Designing an antibody Fv against a PemK/MazF family toxin

The target, a type II toxin-antitoxin system PemK/MazF family toxin from Alcaligenaceae: MSGRGSLVTVAFQGDLGKPRPALIIQSDLLAEMQSVIVCPITSDIRDTAFRVTIEPNPANGLQSLSQVMVDKIATLSRSKIGKTIGQLDSERMRAVERTLLWVVGIA

The starting antibody, numbered sequentially along each chain: VH: EVQLVQSGAEVKKPGSSVKVSCKASGYNFTSSLIHWVRQAPGQGLEWIGEILVEISKAKYNQKFKDRATLTVDKSTSTAYMELSSLRSEDTAVYYCARTVLFDPFARFDVWGQGTLVTVSS VL: DIQMTQSPSSVSASVGDRVTITCKASQSEGDVTAWYQQKPGKSPKLLIYKASSSQSGVPSRFSDSGSGTDFTLTISSLQPEDFATYFCQQMGLVVFTFGGGTKVEIK

A model of the two together, with the target as the first chain:
Amino acid sequence: MSGRGSLVTVAFQGDLGKPRPALIIQSDLLAEMQSVIVCPITSDIRDTAFRVTIEPNPANGLQSLSQVMVDKIATLSRSKIGKTIGQLDSERMRAVERTLLWVVGIA
Amino acid sequence: EVQLVQSGAEVKKPGSSVKVSCKASGYNFTSSLIHWVRQAPGQGLEWIGEILVEISKAKYNQKFKDRATLTVDKSTSTAYMELSSLRSEDTAVYYCARTVLFDPFARFDVWGQGTLVTVSS
Amino acid sequence: DIQMTQSPSSVSASVGDRVTITCKASQSEGDVTAWYQQKPGKSPKLLIYKASSSQSGVPSRFSDSGSGTDFTLTISSLQPEDFATYFCQQMGLVVFTFGGGTKVEIK
């Protein structure tokens, strides 16, 4: 069962044949809702405050150096969620959480 | 070489303001958080706040929120801390320090040399 | 806000002595605490940033331990260059709090 911290494949609106990895950031308290909150993951590396860089490893299932795009957080129907590819480690999750506080304006 | 170089010592009267500068070099300034920390004589370290350089927005320790203002000038790679309504207990060495952007350990890995601010009648 | 209570405030010790410095956080934010060393007239320097192990560039005589709210820095065999003031820091998500400091004096 995919929960917070899981990396999954996602079909985003307007991306016809190219599912991309995404991080589930939604609270497990909301697990029964029809929607899921995710941050997309990209291998197009950029030097910006609003991305968290992840090294690929067996636990996370990523194939290359990647970044969580925290400023592109989105809510998707669960029907857009494909397979689970791995789990993000607690240190990277802490970095995503710190970034999210800036993105969503929590002081 | 990554460096943070601060402005010189200041002597101020109670009720006035001080603005301390912190010039960064040797790295991409916009890809960092700059923290401000002070140390009163014989005392420990006290976090004042942080500024996310890319968007020029700051967060503050609640104690300083009404008196401190953190700003940056990206064109000169310089961060500023202004503290208003100075009191004698604001006498301290003021440090700037960098965190590499969103380090999970929030490490203050590079520090400025410090700026002594003395508040006396 | 989290308060960090650091003890002792000072210690006088001889070269070769074991020195233990403790910090207690008013509430738990995780298992990670940073320790800084500050020599007279100089800026603080990051010494250890994981509560469970020493990192590269830190002499093996320095170790840290702890979890929850209680954290310890240990110098197993004090050397003359270890004369300094040591500060702990809770690595929080929103605010950053330092301990009051411990001055280590060599007899």

The site joins the target's stretch from Asp47 to Val52, a helix running through Glu91 to Trp102, and the terminal Ile106 and Ala107. It mixes charged side chains, such as Asp47, Arg94 and Arg98, with the aromatic rings of Phe50 and Trp102. All structures and outcomes here are computed predictions, and none has been measured.

Is a design with heavy-chain Lys57 to Gly and Phe105 to Tyr likely to bind more strongly than the start?

Prediction: No, the pair is probably neutral. Heavy-chain position 57 only grazes the target's Trp102 with either residue, and Tyr105 rests against the target's Glu91 as Phe did. The added hydroxyl finds no new partner, and neither edit is kept.

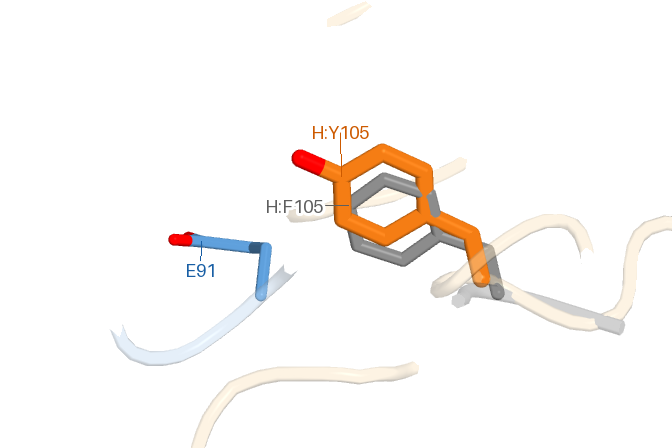
Heavy-chain Phe105 to Tyr beside the target's Glu91, with the old side chain gray, the new one orange and the target's residues blue. Dashes in these pictures mark polar contacts in a single prediction; some don't hold up in repeat predictions, and the text doesn't count them.

Could you say whether heavy-chain Leu33 to Asp with Ala106 to Met is favourable for binding?

Prediction: No, it is strongly unfavourable. In the starting design, heavy-chain Leu33 lies against the target's Trp102, and Ala106 just reaches the target's Arg98. The variant cannot be placed reliably on the target. A carboxylate may be a poor substitute for leucine beside an indole ring, but the larger Met could also be responsible.

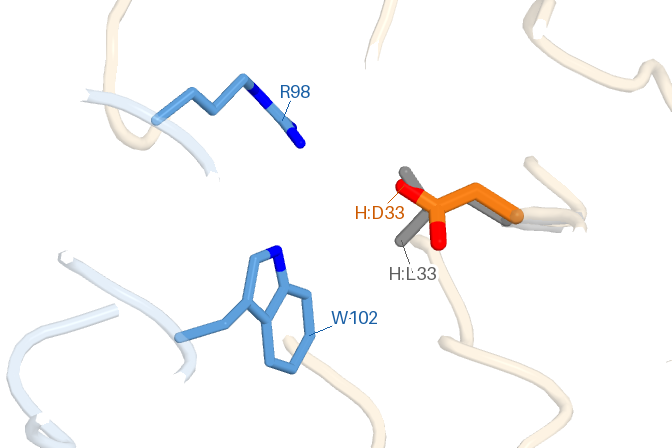
Heavy-chain Leu33 to Asp, with the target's Arg98 and Trp102.

Should I worry that light-chain Met91 to Glu might harm binding?

Prediction: Yes, binding is expected to worsen. Glu keeps the backbone hydrogen bond to the target's Arg94, forms salt bridges with Arg94 and Arg98, and leans on the latter. Meanwhile, light-chain Leu93 loses its packing against that same Arg98. The new charge pairs may not repay this loss and the cost of stripping water from a carboxylate.

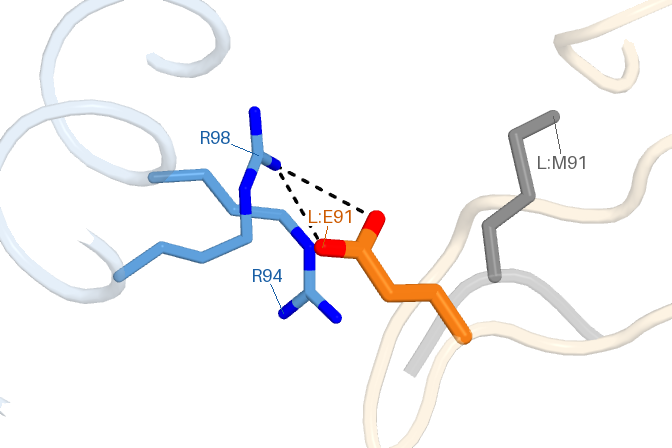
Light-chain Met91 to Glu, with the target's Arg94 and Arg98.

Is the design with heavy-chain Ser31 to Arg and Ala106 to Phe a stronger or weaker binder than the start?

Prediction: Neither, it is modelled as about on par. Arg replaces serine's hydrogen bond to the target's Asp47 with a salt bridge and packing, and bonds to the target's Thr48 backbone. Phe lies against the target's Arg94, Ala95 and Arg98, where Ala hardly made contact. However, heavy-chain Leu52 leaves the target's Ala49, and heavy-chain Glu54 loses its hydrogen bond to the target's Thr48. Gains and losses may cancel, and the starting design stays.

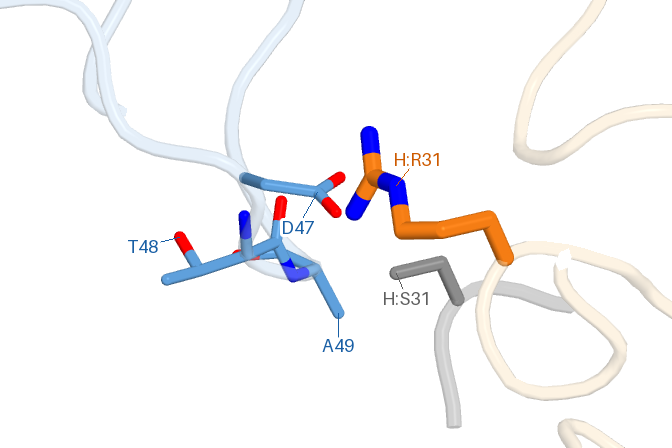
Heavy-chain Ser31 to Arg, with the target's Asp47, Thr48 and Ala49.

Is it true that heavy-chain Leu52 to Trp with Pro104 to Arg would leave binding unaffected?

Prediction: No, computed binding drops sharply. Leu52 originally nestles against the target's Ala49, Phe50 and Trp102, while Pro104 meets the target's Glu91 and Arg92. No dependable arrangement emerges for the variant. Trp may crowd the aromatic patch, or losing proline may loosen the third heavy-chain loop, but the effects cannot be separated.

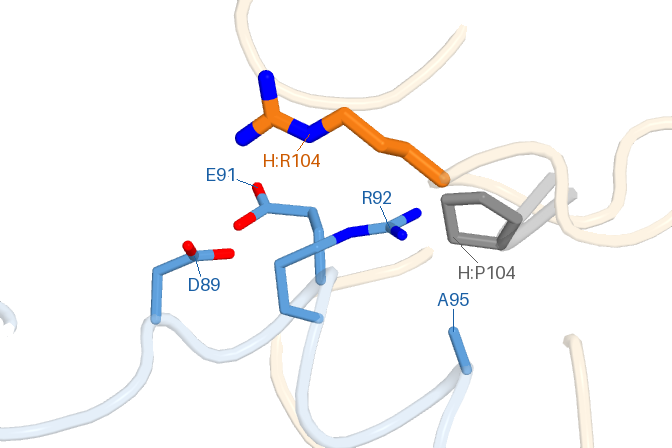
Heavy-chain Pro104 to Arg, with the target's Asp89, Glu91, Arg92 and Ala95.

Is heavy-chain Phe102 to Asn likely to strengthen binding?

Prediction: Yes, likely. Phe, in the third heavy-chain loop, has no lasting contact with the target. Asn hydrogen bonds to the backbone of the target's Arg51 and sits against the neighbouring Val52. A small amide seems to suit this strand, whose backbone offers polar partners that a phenyl ring cannot use. This becomes the best design so far, and Asn102 is carried forward.

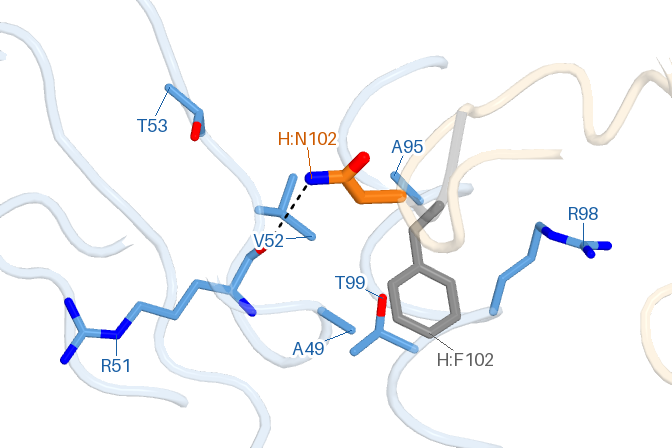
Heavy-chain Phe102 to Asn, with target residues including Ala49, Arg51 and Val52.

Would light-chain Val94 to Ile be a favourable edit for binding?

Prediction: It looks neutral, neither favourable nor harmful. Both side chains touch the target's terminal Ala107 from the third light-chain loop. The extra carbon reaches nothing new, and Val stays.

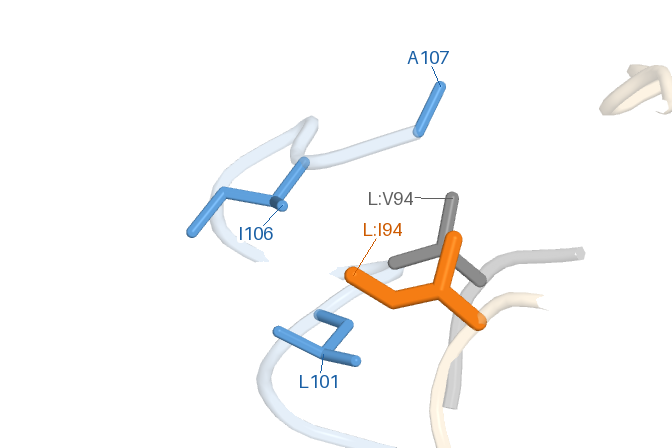
Light-chain Val94 to Ile, with the target's Leu101, Ile106 and Ala107.

Is there reason to fear that light-chain Phe96 to Arg might damage binding?

Prediction: Yes, binding is predicted to worsen. Phe has no steady partner on the target, and Arg only brushes the target's Ala107. Elsewhere, heavy-chain Ile55 gains contact with the target's Trp102, and heavy-chain Asn102 with the target's Thr48 and Ala49, but heavy-chain Lys59 loses its hydrogen bond to the target's Ile106 backbone. Phe96 may support the binding surface from behind in a way that a charged residue cannot.

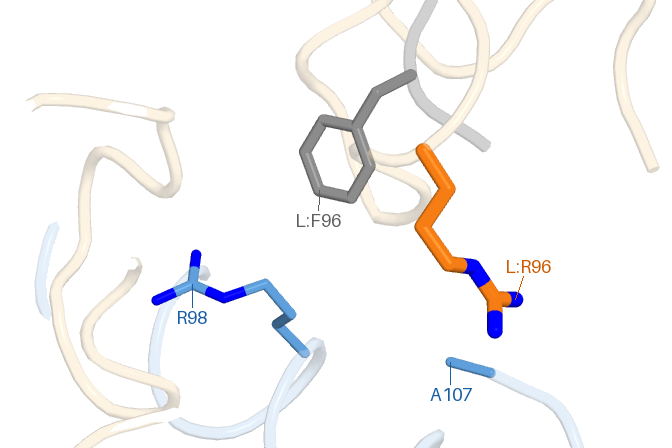
Light-chain Phe96 to Arg, with the target's Arg98 and Ala107.

Does heavy-chain Leu52 to Glu with light-chain Leu93 to Ile give a stronger or weaker binder than the best design so far?

Prediction: Much weaker, with no trustworthy model of the complex. Before the edits, heavy-chain Leu52 contacts the target's Phe50 and Trp102, and light-chain Leu93 contacts the target's Arg98 and Leu101. Placing a charge against aromatic rings is a plausible cause, though the different branching of Ile may also matter.

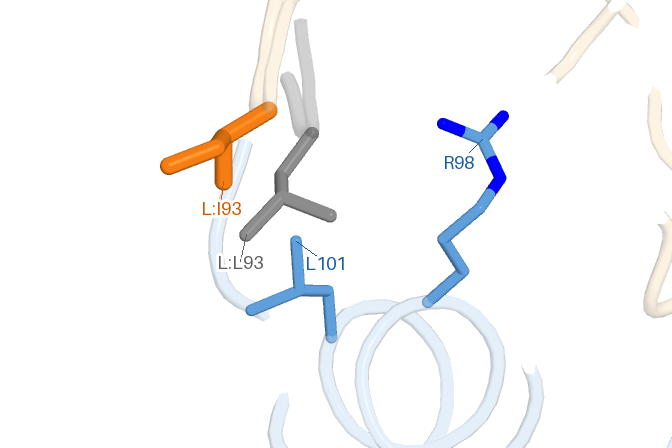
Light-chain Leu93 to Ile, laid onto the earlier design's pose, with the target's Arg98 and Leu101.

Would heavy-chain Ile55 to Val and Lys59 to Pro leave binding as it is?

Prediction: No, binding is expected to fall steeply. Val still meets the target's Phe50, and Pro still meets the target's Trp102 and Ala107, but lysine's hydrogen bond to the target's Ile106 backbone disappears. Light-chain Met91 gains packing against the target's Arg94 and Arg98, while light-chain Leu93 loses its hold on the latter. The missing bond or proline's backbone constraint could explain the fall, although the shorter Val may contribute.

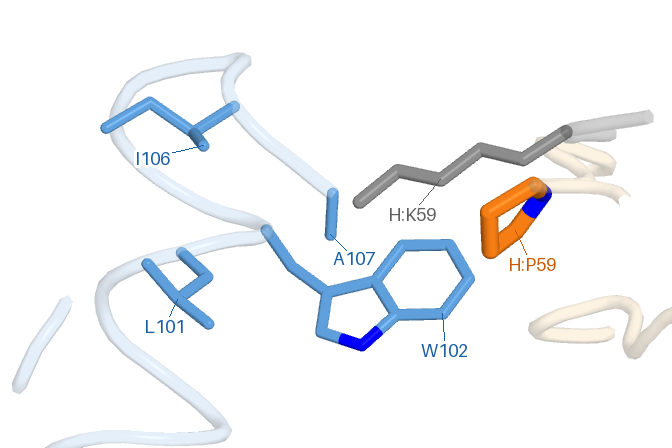
Heavy-chain Lys59 to Pro, with the target's Leu101, Trp102, Ile106 and Ala107.

Are heavy-chain Asn28 to Thr and Asn102 to Pro likely to strengthen binding?

Prediction: No, they probably weaken it. Thr only skims the target's Asp47, to which Asn28 was hydrogen bonded. Pro stays against the target's Val52 but has no donor for the target's Arg51 backbone. New packing between light-chain Lys50 and the target's Glu91 apparently does not make up for the lost bonds.

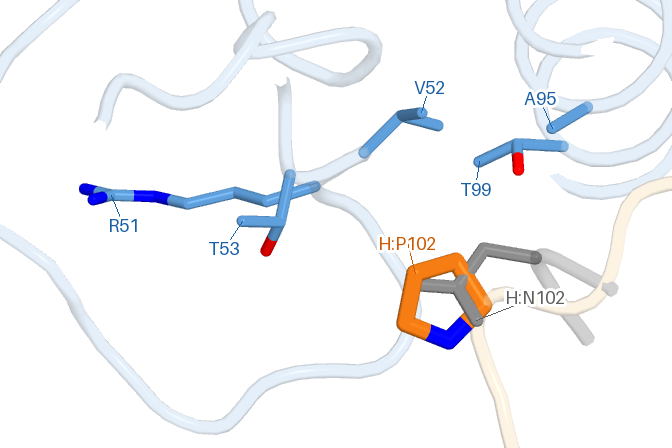
Heavy-chain Asn102 to Pro, with target residues including Arg51, Val52 and Thr53.

Could you say whether heavy-chain Asp103 to Glu with Phe105 to Tyr is favourable for binding?

Prediction: Yes, favourable. Asp103 scarcely reached the target's Arg98, whereas the backbone of Glu103 hydrogen bonds to it, as the backbones of heavy-chain Val100 and Leu101 now do. Tyr keeps the contact with the target's Glu91 and adds Arg94. Heavy-chain Ile55 also gains the target's Trp102, while heavy-chain Leu101 leaves the target's Ala49. The loop appears to settle around the arginine, whose guanidinium suits backbone carbonyls. Tyr105 was part of a neutral pair earlier, but neither edit is tested alone. Both enter the best design so far.

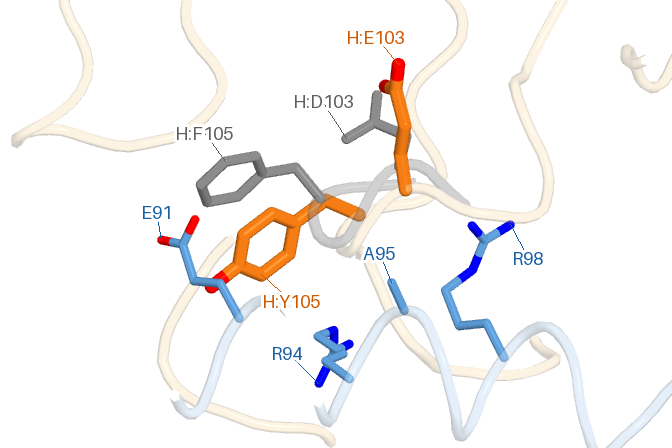
Heavy-chain Asp103 to Glu and Phe105 to Tyr, with the target's Glu91, Arg94, Ala95 and Arg98.

Should I worry about what heavy-chain Leu101 to Trp and Asn102 to Asp do to binding?

Prediction: Yes, it is predicted to become far worse. Trp retains leucine's packing against the target's Thr99 and Trp102 and adds packing and a hydrogen bond at the target's Ala49. Yet heavy-chain positions 100 and 101 lose their backbone bonds to the target's Arg98. Asp gives up asparagine's bonds to the target's Thr48 and Arg51 backbone and pairs with the target's Arg92 instead. The loop seems to be drawn out of a better arrangement, despite the new salt bridge.

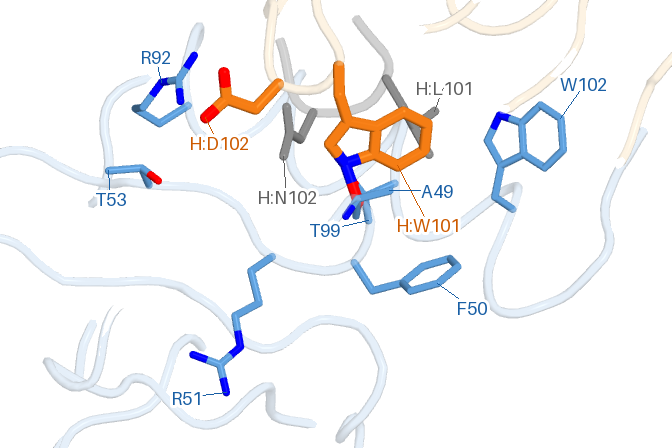
Heavy-chain Leu101 to Trp and Asn102 to Asp, with target residues including Ala49, Arg51, Arg92 and Trp102.

Is the design with heavy-chain Leu52 to Tyr and light-chain Leu93 to Lys stronger or weaker than the best design so far?

Prediction: Far weaker in the model. Tyr preserves the contacts with the target's Phe50 and Trp102 and adds Ala49. Lys finds no stable contact, where Leu93 lay along the target's Arg94 and Arg98. Repulsion from those arginines is a reasonable inference, but a cost from the bulkier Tyr cannot be excluded.

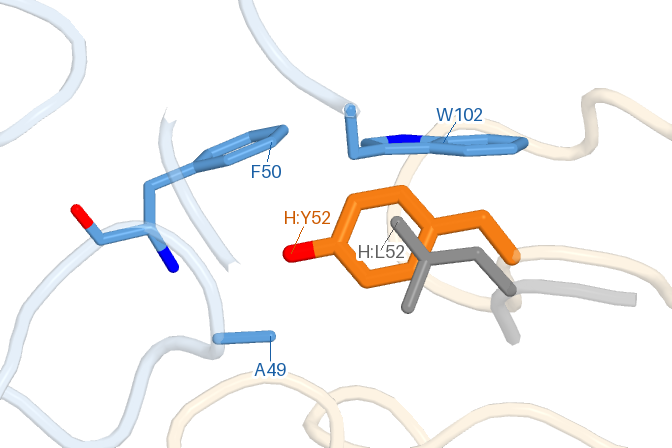
Heavy-chain Leu52 to Tyr, with the target's Ala49, Phe50 and Trp102.

Is it true that heavy-chain Val100 to Tyr with light-chain Val94 to Leu would leave binding unaffected?

Prediction: No, binding is expected to rise, and both edits are kept. Leu holds on to the target's Ala107 and also reaches the target's Leu101, which neither Val nor Ile did. Tyr100 loses valine's backbone bond to the target's Arg98 and only grazes it, and heavy-chain Pro104 and Tyr105 lose contact with the target's Arg94. The added hydrophobic packing may help, but the contacts do not fully explain the gain or show which edit supplies it.

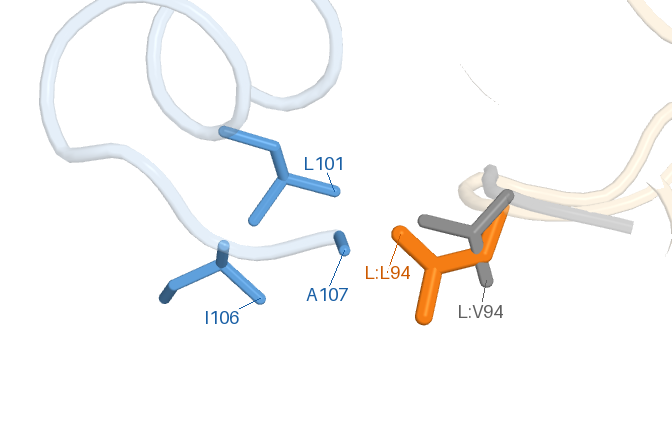
Light-chain Val94 to Leu, with the target's Leu101, Ile106 and Ala107.

The best design overall carries heavy-chain Val100 to Tyr, Phe102 to Asn, Asp103 to Glu and Phe105 to Tyr, plus light-chain Val94 to Leu. It is predicted to bind far better than the start, with a confidently modelled interface.

Its sequence: VH: EVQLVQSGAEVKKPGSSVKVSCKASGYNFTSSLIHWVRQAPGQGLEWIGEILVEISKAKYNQKFKDRATLTVDKSTSTAYMELSSLRSEDTAVYYCARTYLNEPYARFDVWGQGTLVTVSS VL: DIQMTQSPSSVSASVGDRVTITCKASQSEGDVTAWYQQKPGKSPKLLIYKASSSQSGVPSRFSDSGSGTDFTLTISSLQPEDFATYFCQQMGLLVFTFGGGTKVEIK

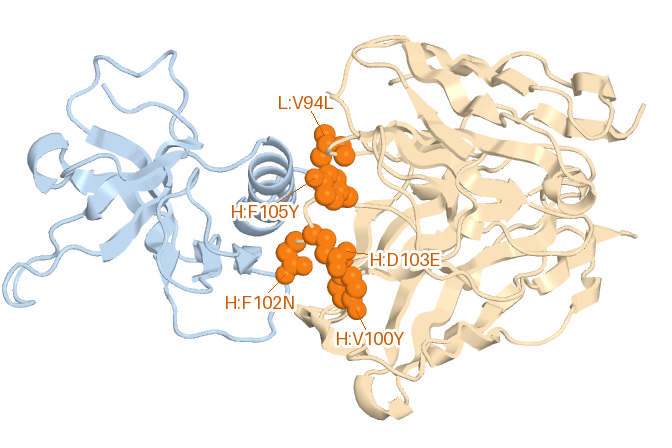
The final complex, with the target pale blue, the antibody pale orange and the side chains that differ from the start as orange spheres.

What does this target want from a binder?

The predictions favour medium-sized aliphatic side chains around the target's Phe50 and Trp102, supplied by heavy-chain Leu52, Ile55 and Leu101. Light-chain Leu93 and Leu94 extend that packing to the target's Arg98, Leu101 and Ala107. They also favour hydrogen bonds: heavy-chain Asn28 and Ser31 to the target's Asp47, heavy-chain Glu54 to the target's Thr48 and Ala49, heavy-chain Lys59 to the target's Ile106, and the third heavy-chain loop's backbone to the target's Arg98. A small neutral amide at heavy-chain 102 is the only gain traced to a single edit.

The predictions disfavour Glu at light-chain 91 and Arg at light-chain 96. Less certainly, since these edits came in pairs, they argue against charge at heavy-chain 33, 52 or 102 or light-chain 93, large rings at heavy-chain 52 or 101, and proline in place of a hydrogen bond donor. No design that adds a salt bridge improves predicted binding, so preserving the packing and backbone bonds appears to matter more than matching the target's charges.